Interviewer: The target is the regulatory protein RecX from Chlorobium: MKSEKTAVKQPPTPGETMMLALKLLGLRNHSIAELERKLLSKNCPENGTAEVLEKLKERGVLDDRAFSEEFIRGRLKRRPAGSMKLKAELRKKGVADDIIDEVIKSYDGMQGAVLAAEKKMTALLRFTPTVRKKKLEIFLRNRGFGWQEIQQATLRLGEEMTEEEPPPDDEADYG

The starting design is a 64-residue minibinder: SKREEIVEILKVAAEIVKEAMNNDGPNVVVVVDDDDDDDDVKYTPKSIRRMLLLALRLIKDLLQ

A model of the two together, with the target as the first chain:
């Protein structure tokens, strides 16, 4: 007496597979590979999943280039990262390298470094300018920014702090 | 068939509206980071608009 594993829960119908795909895409865009993985994890049949993905691709609803562009824009708003980290994250989402390389060319890593530094600056204001610069460089390095981006971001924010940072005391420090 | 696909997409649109109205009491607007974890479906005005526009886009193409 031998039986295969037959604990079959009602697998999603093709329409239910499409419904789940549209719900997921309504929350945010997905790479093709990411959406496929989620649908399969919800027990969607492989054939039905492939059919849904093809229809979404044909209609431009699934588009790994558009996904990658939106992903990068979202990262700039939330937690800017250097281009190498962004590439690694996109690869993890299953985006092809040629698409990644193309979309990353338009990524302004300098802007990312400045935005990341600005978001971190509030936590660093209690330190002296020299310590603040050092901590900021370490922070940006850990976010995957390159040397030139780090130097320019810390220089730019150093200039901004000099203009507006002095507390309301009458005696300015020299320097 | 294309007719069956259109019916299924219409069911999706209707279910989205139904679930958005019955979002388990709290009108939870979850502003999750765009590349965060894959969460369960959450209905916000933005996500509902996107879901419905996507459904209409597919129906339009199938009606050609």
């Amino acid at each position: 007496m031998k039986s295969e594993k037959t604990a079959v829960k009602q697998p999603p119908t093709p329409g239910e597979t499409m419904m789940l795909a549209l719900k997921l895409l309504g929350l945010r865009n997905h790479s093709i590979a990411e959406l496929e993985r989620k649908l399969l994890s919800k027990n969607c049949p492989e054939n039905g999943t492939a059919e849904v993905l093809e229809k979404l691709k044909e209609r431009g609803v699934l588009d790994d280039r558009a996904f990658s562009e939106e992903f990068i824009r979202g990262r700039l708003k939330r937690r800017p990262a250097g281009s190498m980290k962004l590439k690694a994250e996109l690869r993890k989402k299953g985006v092809a390298d040629d698409i990644i390389d193309e979309v990353i060319k338009s990524y302004d890593g300098m802007q990312g470094a400045v935005l990341a530094a600005e978001k971190k600056m509030t936590a660093l204001l209690r330190f002296t300018p020299t310590v603040r610069k050092k901590k900021l460089e370490i922070f940006l390095r850990n976010r995957g920014f390159g040397w030139q981006e780090i130097q320019q971001a810390t220089l730019r924010l150093g200039e901004e702090m000099t203009e507006e940072e002095p507390p309301p005391d009458d005696e300015a420090d020299y320097g | 068939s294309k007719r069956e696909e259109i019916v299924e997409i219409l069911k999706v649109a209707a279910e989205i509206v139904k679930e958005a109205m019955n979002n388990d009491g709290p009108n939870v607007v979850v502003v999750v980071d765009d590349d965060d974890d894959d969460d369960d479906v959450k209905y916000t005005p933005k996500s509902i608009r996107r879901m419905l526009l996507l459904a209409l886009r597919l129906i339009k193409d199938l009606l050609q």

Where do they meet?

Designer: Mainly on a helical patch of RecX that includes Met18, Met19, Leu22, Leu25 and Leu27, bordered by Lys23, Lys55 and Arg59. Both binder helices lie against it, while an aspartate-rich binder loop reaches toward the target's Arg75. All structures here are computed rather than measured, so every effect on binding is a prediction. Each design mutates the binder and is compared with the template, the best design so far.

Interviewer: What's the effect of D36Y on binding?

Designer: Negative, by prediction. The binder's loop residue Asp36 grazes the target's Arg28 and Lys93. With tyrosine, the binder can't be placed reliably, so there are no new contacts to read. Losing a negative charge near basic residues may be the cost.

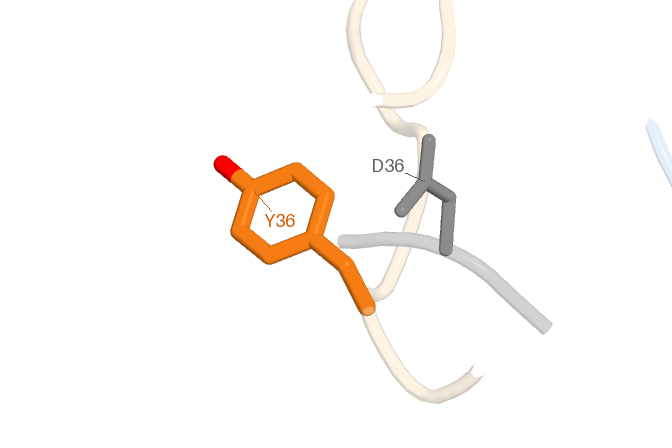
D36Y, with no target residue near enough to draw; close-ups show the old side chain in gray, the new in orange and target residues in blue. These views use one predicted model apiece and draw its polar contacts as dashes; the discussion ignores those that don't recur across predictions.

Interviewer: Does D33S+V41M+L58Q make the association less stable?

Designer: Yes, it's predicted to be less stable, and the pose is uncertain. In the binder's loop, Asp33 has no lasting contact and Val41 rests on the target's Leu27. Leu58, in the second helix, nestles among the target's Met18, Leu22, Leu56 and Arg59. Polar glutamine seems ill suited to that greasy spot, but the mutations can't be separated.

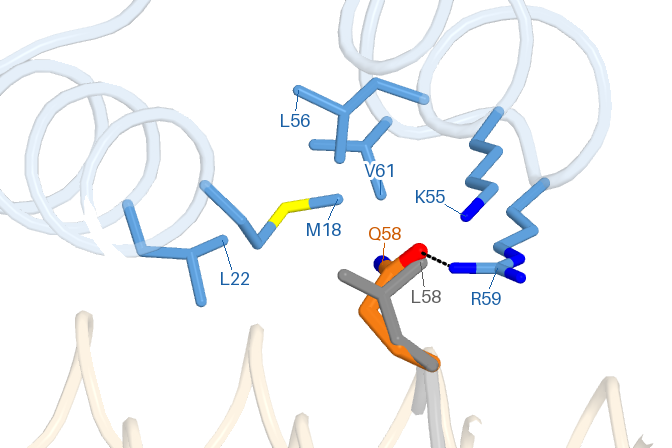
L58Q amid the target's Met18, Leu22, Leu56 and Arg59.

Interviewer: Is V41W+R50Y+R57L a gain-of-affinity combination?

Designer: No, predicted affinity falls sharply, with no dependable pose. Besides Val41, it replaces two arginines in the binder's second helix: Arg50, which hydrogen-bonds to the backbone of the target's Leu25, and Arg57, which lies against the target's Val61. Added bulk or lost arginine contacts could each be responsible.

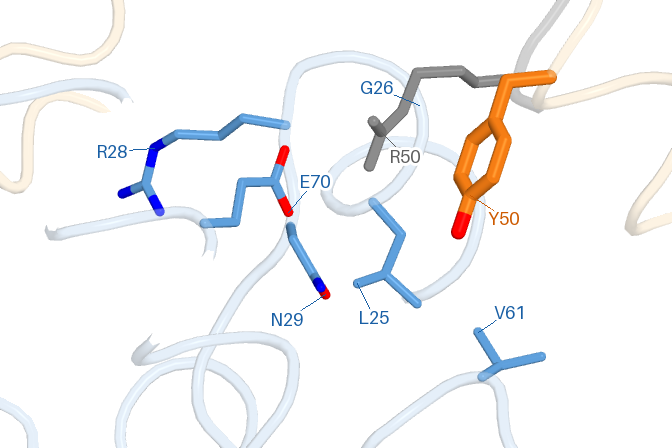
R50Y near the target's Leu25, Gly26 and Arg28.

Interviewer: Is the D35E variant a stronger binder?

Designer: No, it's expected to bind about as well. The binder's Asp35 forms a salt bridge with the target's Arg75 but also sits near the like-charged Glu89. The longer glutamate finds no regular partner, and the bridge from binder Asp61 to target Arg59 disappears too. Those bridges may add little overall. The template stays.

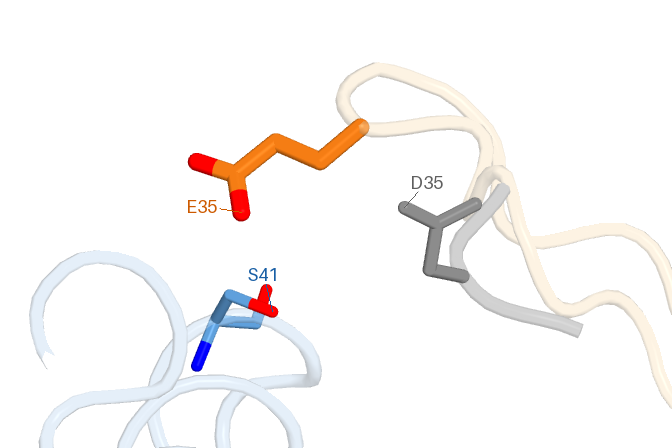
D35E near the target's Ser41, with the old binder overlaid on the new pose.

Interviewer: What effect does D36I have?

Designer: A negative one in the model, with the binder's position unresolved. Like tyrosine, isoleucine removes the acid near the target's Arg28 and Lys93. That suggests the charge matters, or that this loop position dislikes hydrophobic groups.

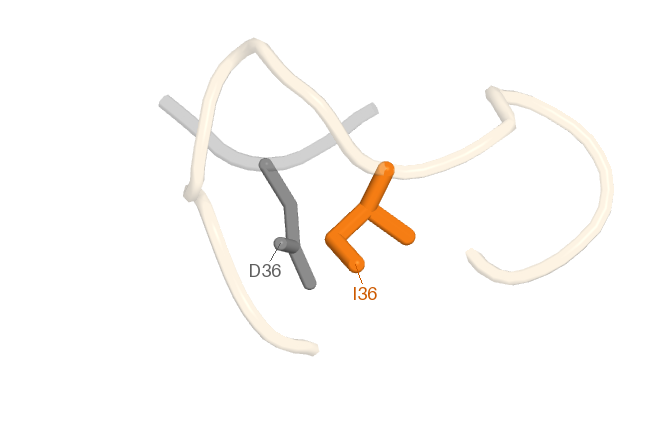
D36I, with no target residue close enough to show.

Interviewer: Does E5D destabilize the association?

Designer: Yes, the computed association is less stable, and no clear pose emerges. Glu5, in the binder's first helix, leans on the target's Lys55 and forms a salt bridge with it. Aspartate keeps the charge, but it's shorter and less favorable in a helix, and either could matter.

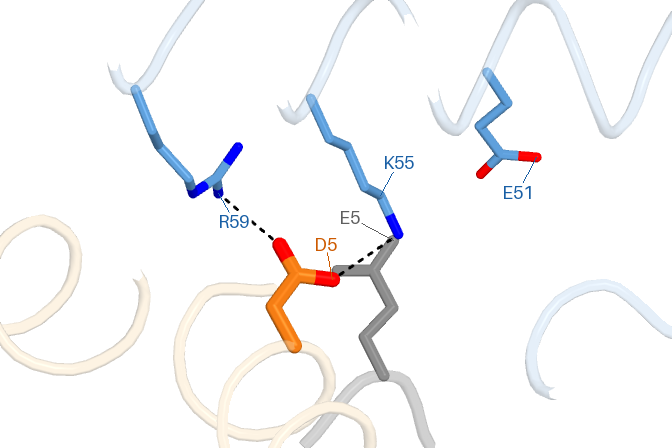
E5D beside the target's Glu51, Lys55 and Arg59.

Interviewer: Does E15K gain affinity?

Designer: No, it reduces predicted affinity and leaves the placement in doubt. Glu15, in the binder's first helix, lies against the target's Met19. Lysine could offer similar nonpolar contact, so I suspect the reversed charge, with the target's Lys23 nearby.

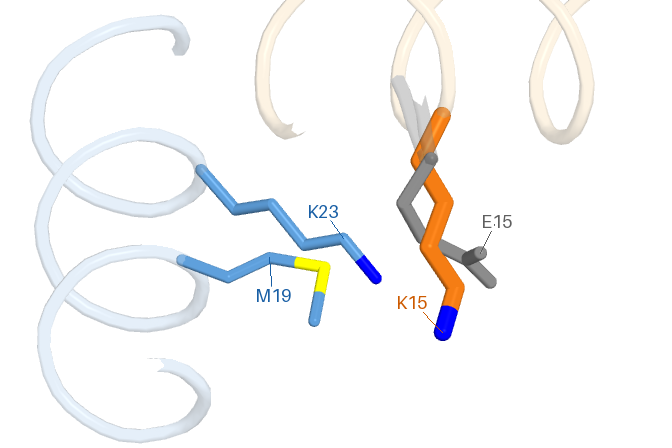
E15K with the target's Met19 and Lys23.

Interviewer: Is M51I a stronger binder?

Designer: No, it's predicted to be weaker, without a settled pose. Met51, in the binder's second helix, fits against the target's Lys23 and Gly26. Isoleucine branches close to the backbone and may be too wide where the helices approach.

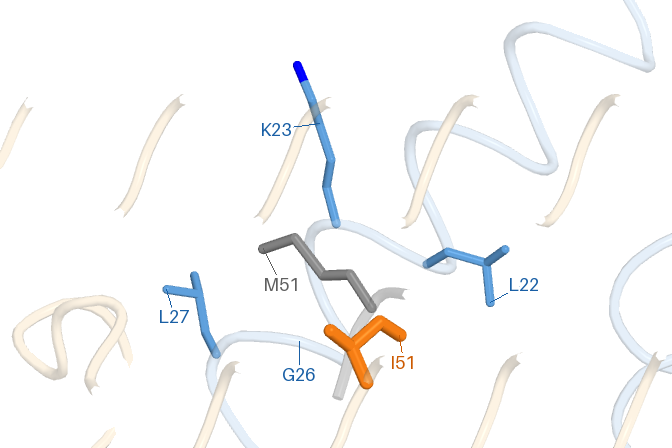
M51I facing the target's Leu22, Lys23, Gly26 and Leu27.

Interviewer: What does I16Q do to binding?

Designer: Negative, as modelled. Ile16, in the binder's first helix, only brushes the target's Lys23, and glutamine gives no trustworthy pose. So light a contact doesn't explain the loss, though a nonpolar side chain may help hold the binder's helices together.

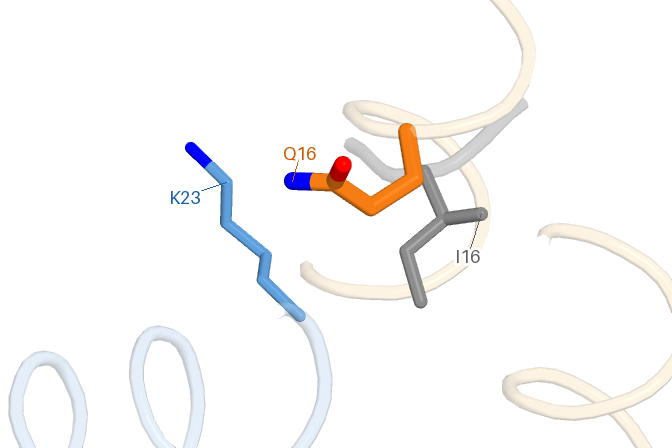
I16Q next to the target's Lys23.

Interviewer: Does V12I make the association less stable?

Designer: No, it's predicted to become more stable. Val12, in the binder's first helix, touches the target's Met19 and Leu22, whereas isoleucine meets Gly15, Met18 and Met19. The extra carbon probably fills the space over the small glycine and between the methionines. This becomes the template.

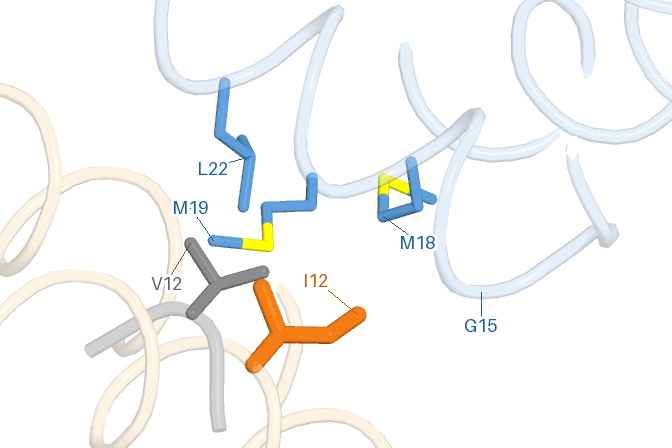
V12I among the target's Gly15, Met18, Met19 and Leu22.

Interviewer: Is V30R+V32P+M51A a gain in affinity?

Designer: Yes, predicted affinity improves, and all three carry forward. In the binder's loop, neither valine has a regular contact. Arg30 has none either, and Pro32 just skims the target's Arg78. At binder position 51, methionine touches the target's Lys23, while alanine sits against Leu22.

The binder's Tyr43 and Ser47 also pick up the target's Leu27, and the binder's Arg50 moves its hydrogen bond from the backbone of Leu25 to that of Leu27. Binder Leu58 loses touch with target Leu22. A small residue at 51 may let the helix settle differently, which would fit the isoleucine result, but the loop mutations could equally contribute.

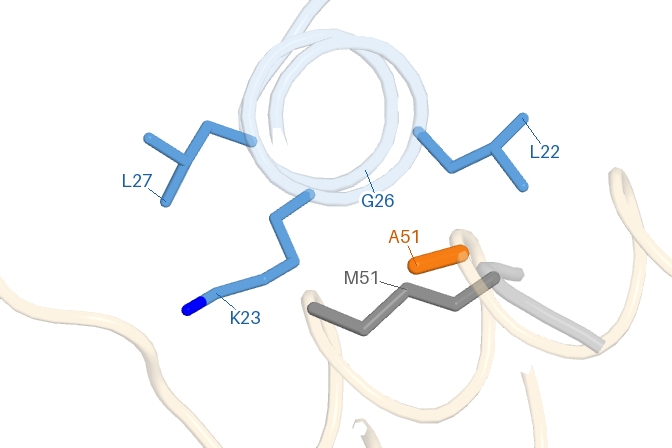
M51A opposite the target's Leu22, Lys23, Gly26 and Leu27.

Interviewer: Is the I48Y variant a stronger binder?

Designer: Yes, stronger by prediction, so it's the new template. Ile48, in the binder's second helix, makes no consistent contact, and tyrosine just reaches the target's Lys23. That lysine also trades contact with the binder's Ile16 for closer contact with its Glu19. The ring may help shape this edge, though such small shifts don't fully explain the gain.

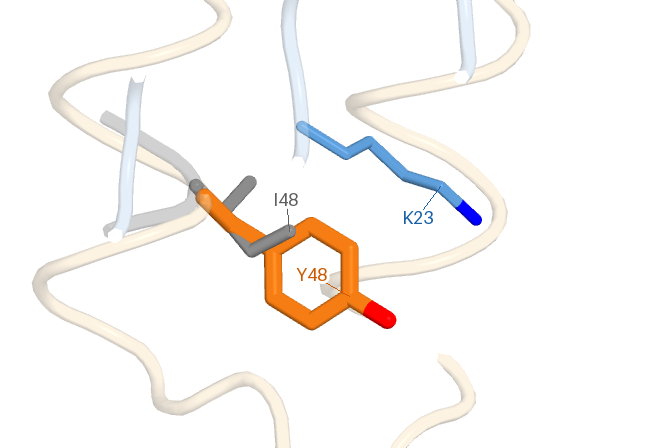
I48Y alongside the target's Lys23.

Interviewer: What's the effect of E19Q?

Designer: Neutral, in the prediction. Glu19, in the binder's first helix, lies on the target's Met19 and Lys23 and forms a salt bridge with the lysine. Glutamine makes a hydrogen bond to it instead, while the bridge from binder Glu5 to target Lys55 drops out. A polar partner for Lys23 seems sufficient. The template keeps glutamate.

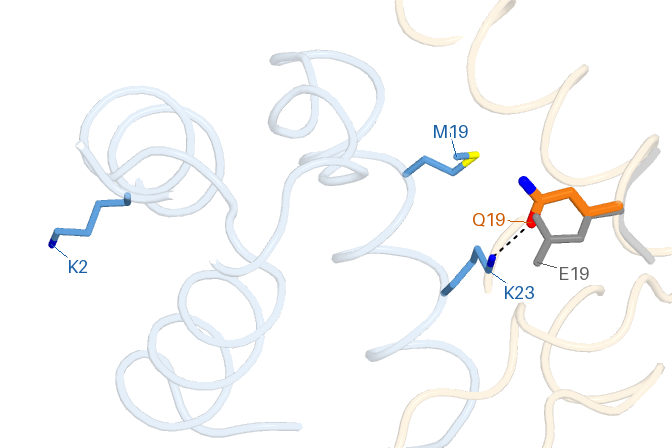
E19Q with the target's Lys2, Met19 and Lys23.

Interviewer: Does D34Q make the association less stable?

Designer: No, modelled stability is about the same, and the template stands. The binder's Asp34 forms salt bridges with the target's Arg75 and Arg79. With glutamine, those give way to a backbone hydrogen bond with the target's Lys93. Binder Asp36 gains one with target Arg28, while binder Asp35 comes near the target's like-charged Glu89. The loop appears to exchange one set of polar contacts for another.

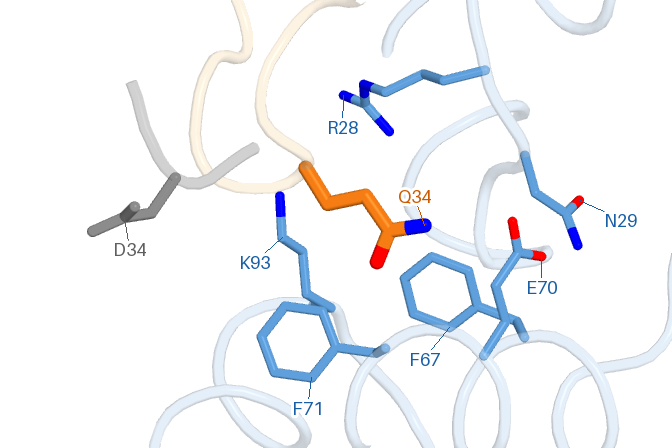
D34Q near the target's Arg28, Phe71 and Lys93, with the old binder overlaid on the new pose.

Interviewer: Does I16L+V31G+L54I gain affinity?

Designer: No, expected affinity is essentially unchanged, so none carries forward. Binder Ile16 now touches the target's Met19 and Leu22, and leucine touches Met19 and Lys23. In the loop, Gly31 grazes the target's Arg28, where valine has no regular partner. In the second helix, Leu54 rests on the target's Leu25, and isoleucine adds Leu22 and Val61. The helical swaps preserve size and greasiness, which may be why they're tolerated, though opposing effects could cancel.

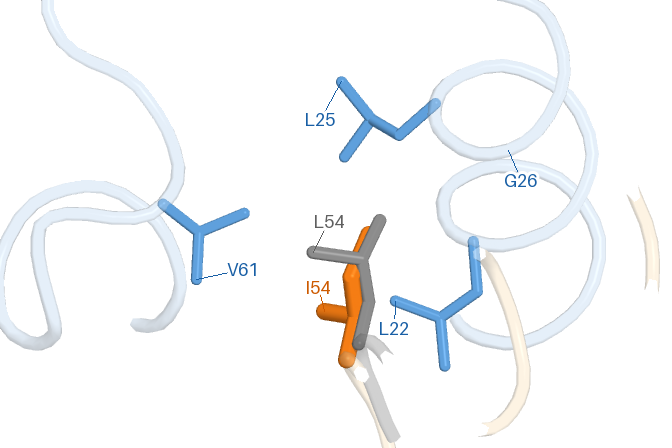
L54I against the target's Leu22, Leu25, Gly26 and Val61.

Interviewer: Is E8M a stronger binder?

Designer: No, it's predicted to bind about as well. In this template, Glu8 in the binder's first helix has no persistent contact. Methionine reaches the target's Gly15, and binder Glu5 nestles against target Lys55, but binder Ile16 loses target Leu22. The changes may offset each other, and the template stays.

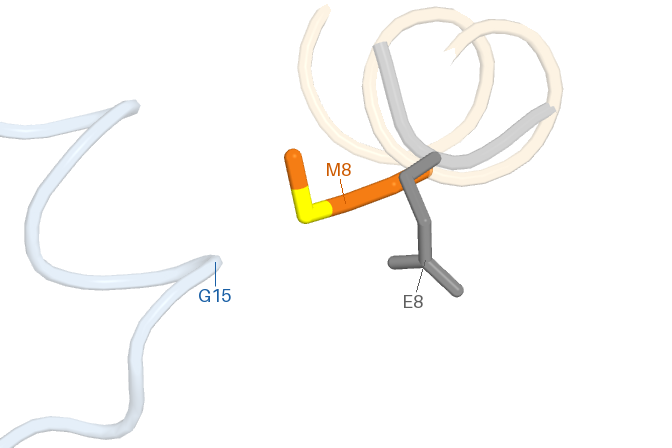
E8M by the target's Gly15.

Interviewer: Which design comes out best overall?

Designer: The one carrying V12I+V30R+V32P+I48Y+M51A. Its predicted binding is far better than the start's, and its modelled interface is confident. Its sequence is: SKREEIVEILKIAAEIVKEAMNNDGPNVVRVPDDDDDDDDVKYTPKSYRRALLLALRLIKDLLQ

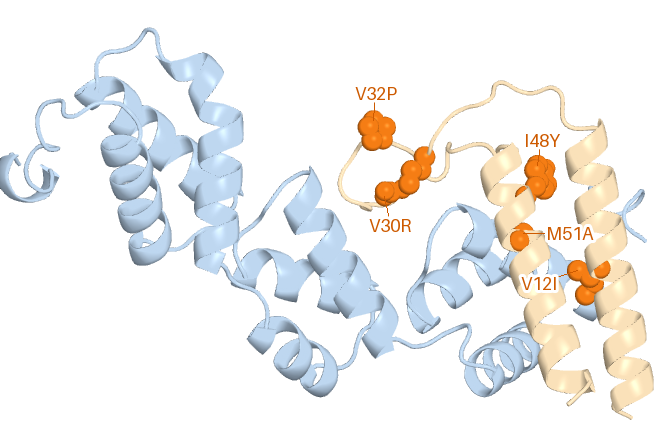
The final complex, with the target in pale blue, the binder in pale orange and side chains that differ from the start as orange spheres.

Interviewer: So what does RecX want from a binder?

Designer: The predictions favor a closely fitted nonpolar core. The binder's Ile12 and Ile16 cover the target's Met19 and its neighbors, while Ala51, Leu54 and Leu58 cover the target's Leu22, Leu25 and Leu56. Binder Val41, Tyr43 and Ser47 gather around target Leu27. Isoleucine at 12 and tyrosine at 48 are each favored on their own, while alanine at 51 is supported only together with Arg30 and Pro32.

Around that core, they favor polar groups suited to a basic rim: binder Glu5 for target Lys55, glutamate or glutamine at 19 for target Lys23, and a largely acidic loop, with some freedom at 34 and 35. The binder's Arg50 and Arg57 hydrogen-bond to the target's backbone.

They disfavor shortening the binder's Glu5, reversing the charge at 15, and placing glutamine at 16, isoleucine at 51 or a hydrophobic residue at 36. Replacing Val41, Arg50, Arg57 or Leu58 also looks risky, though that evidence comes only from combined mutations.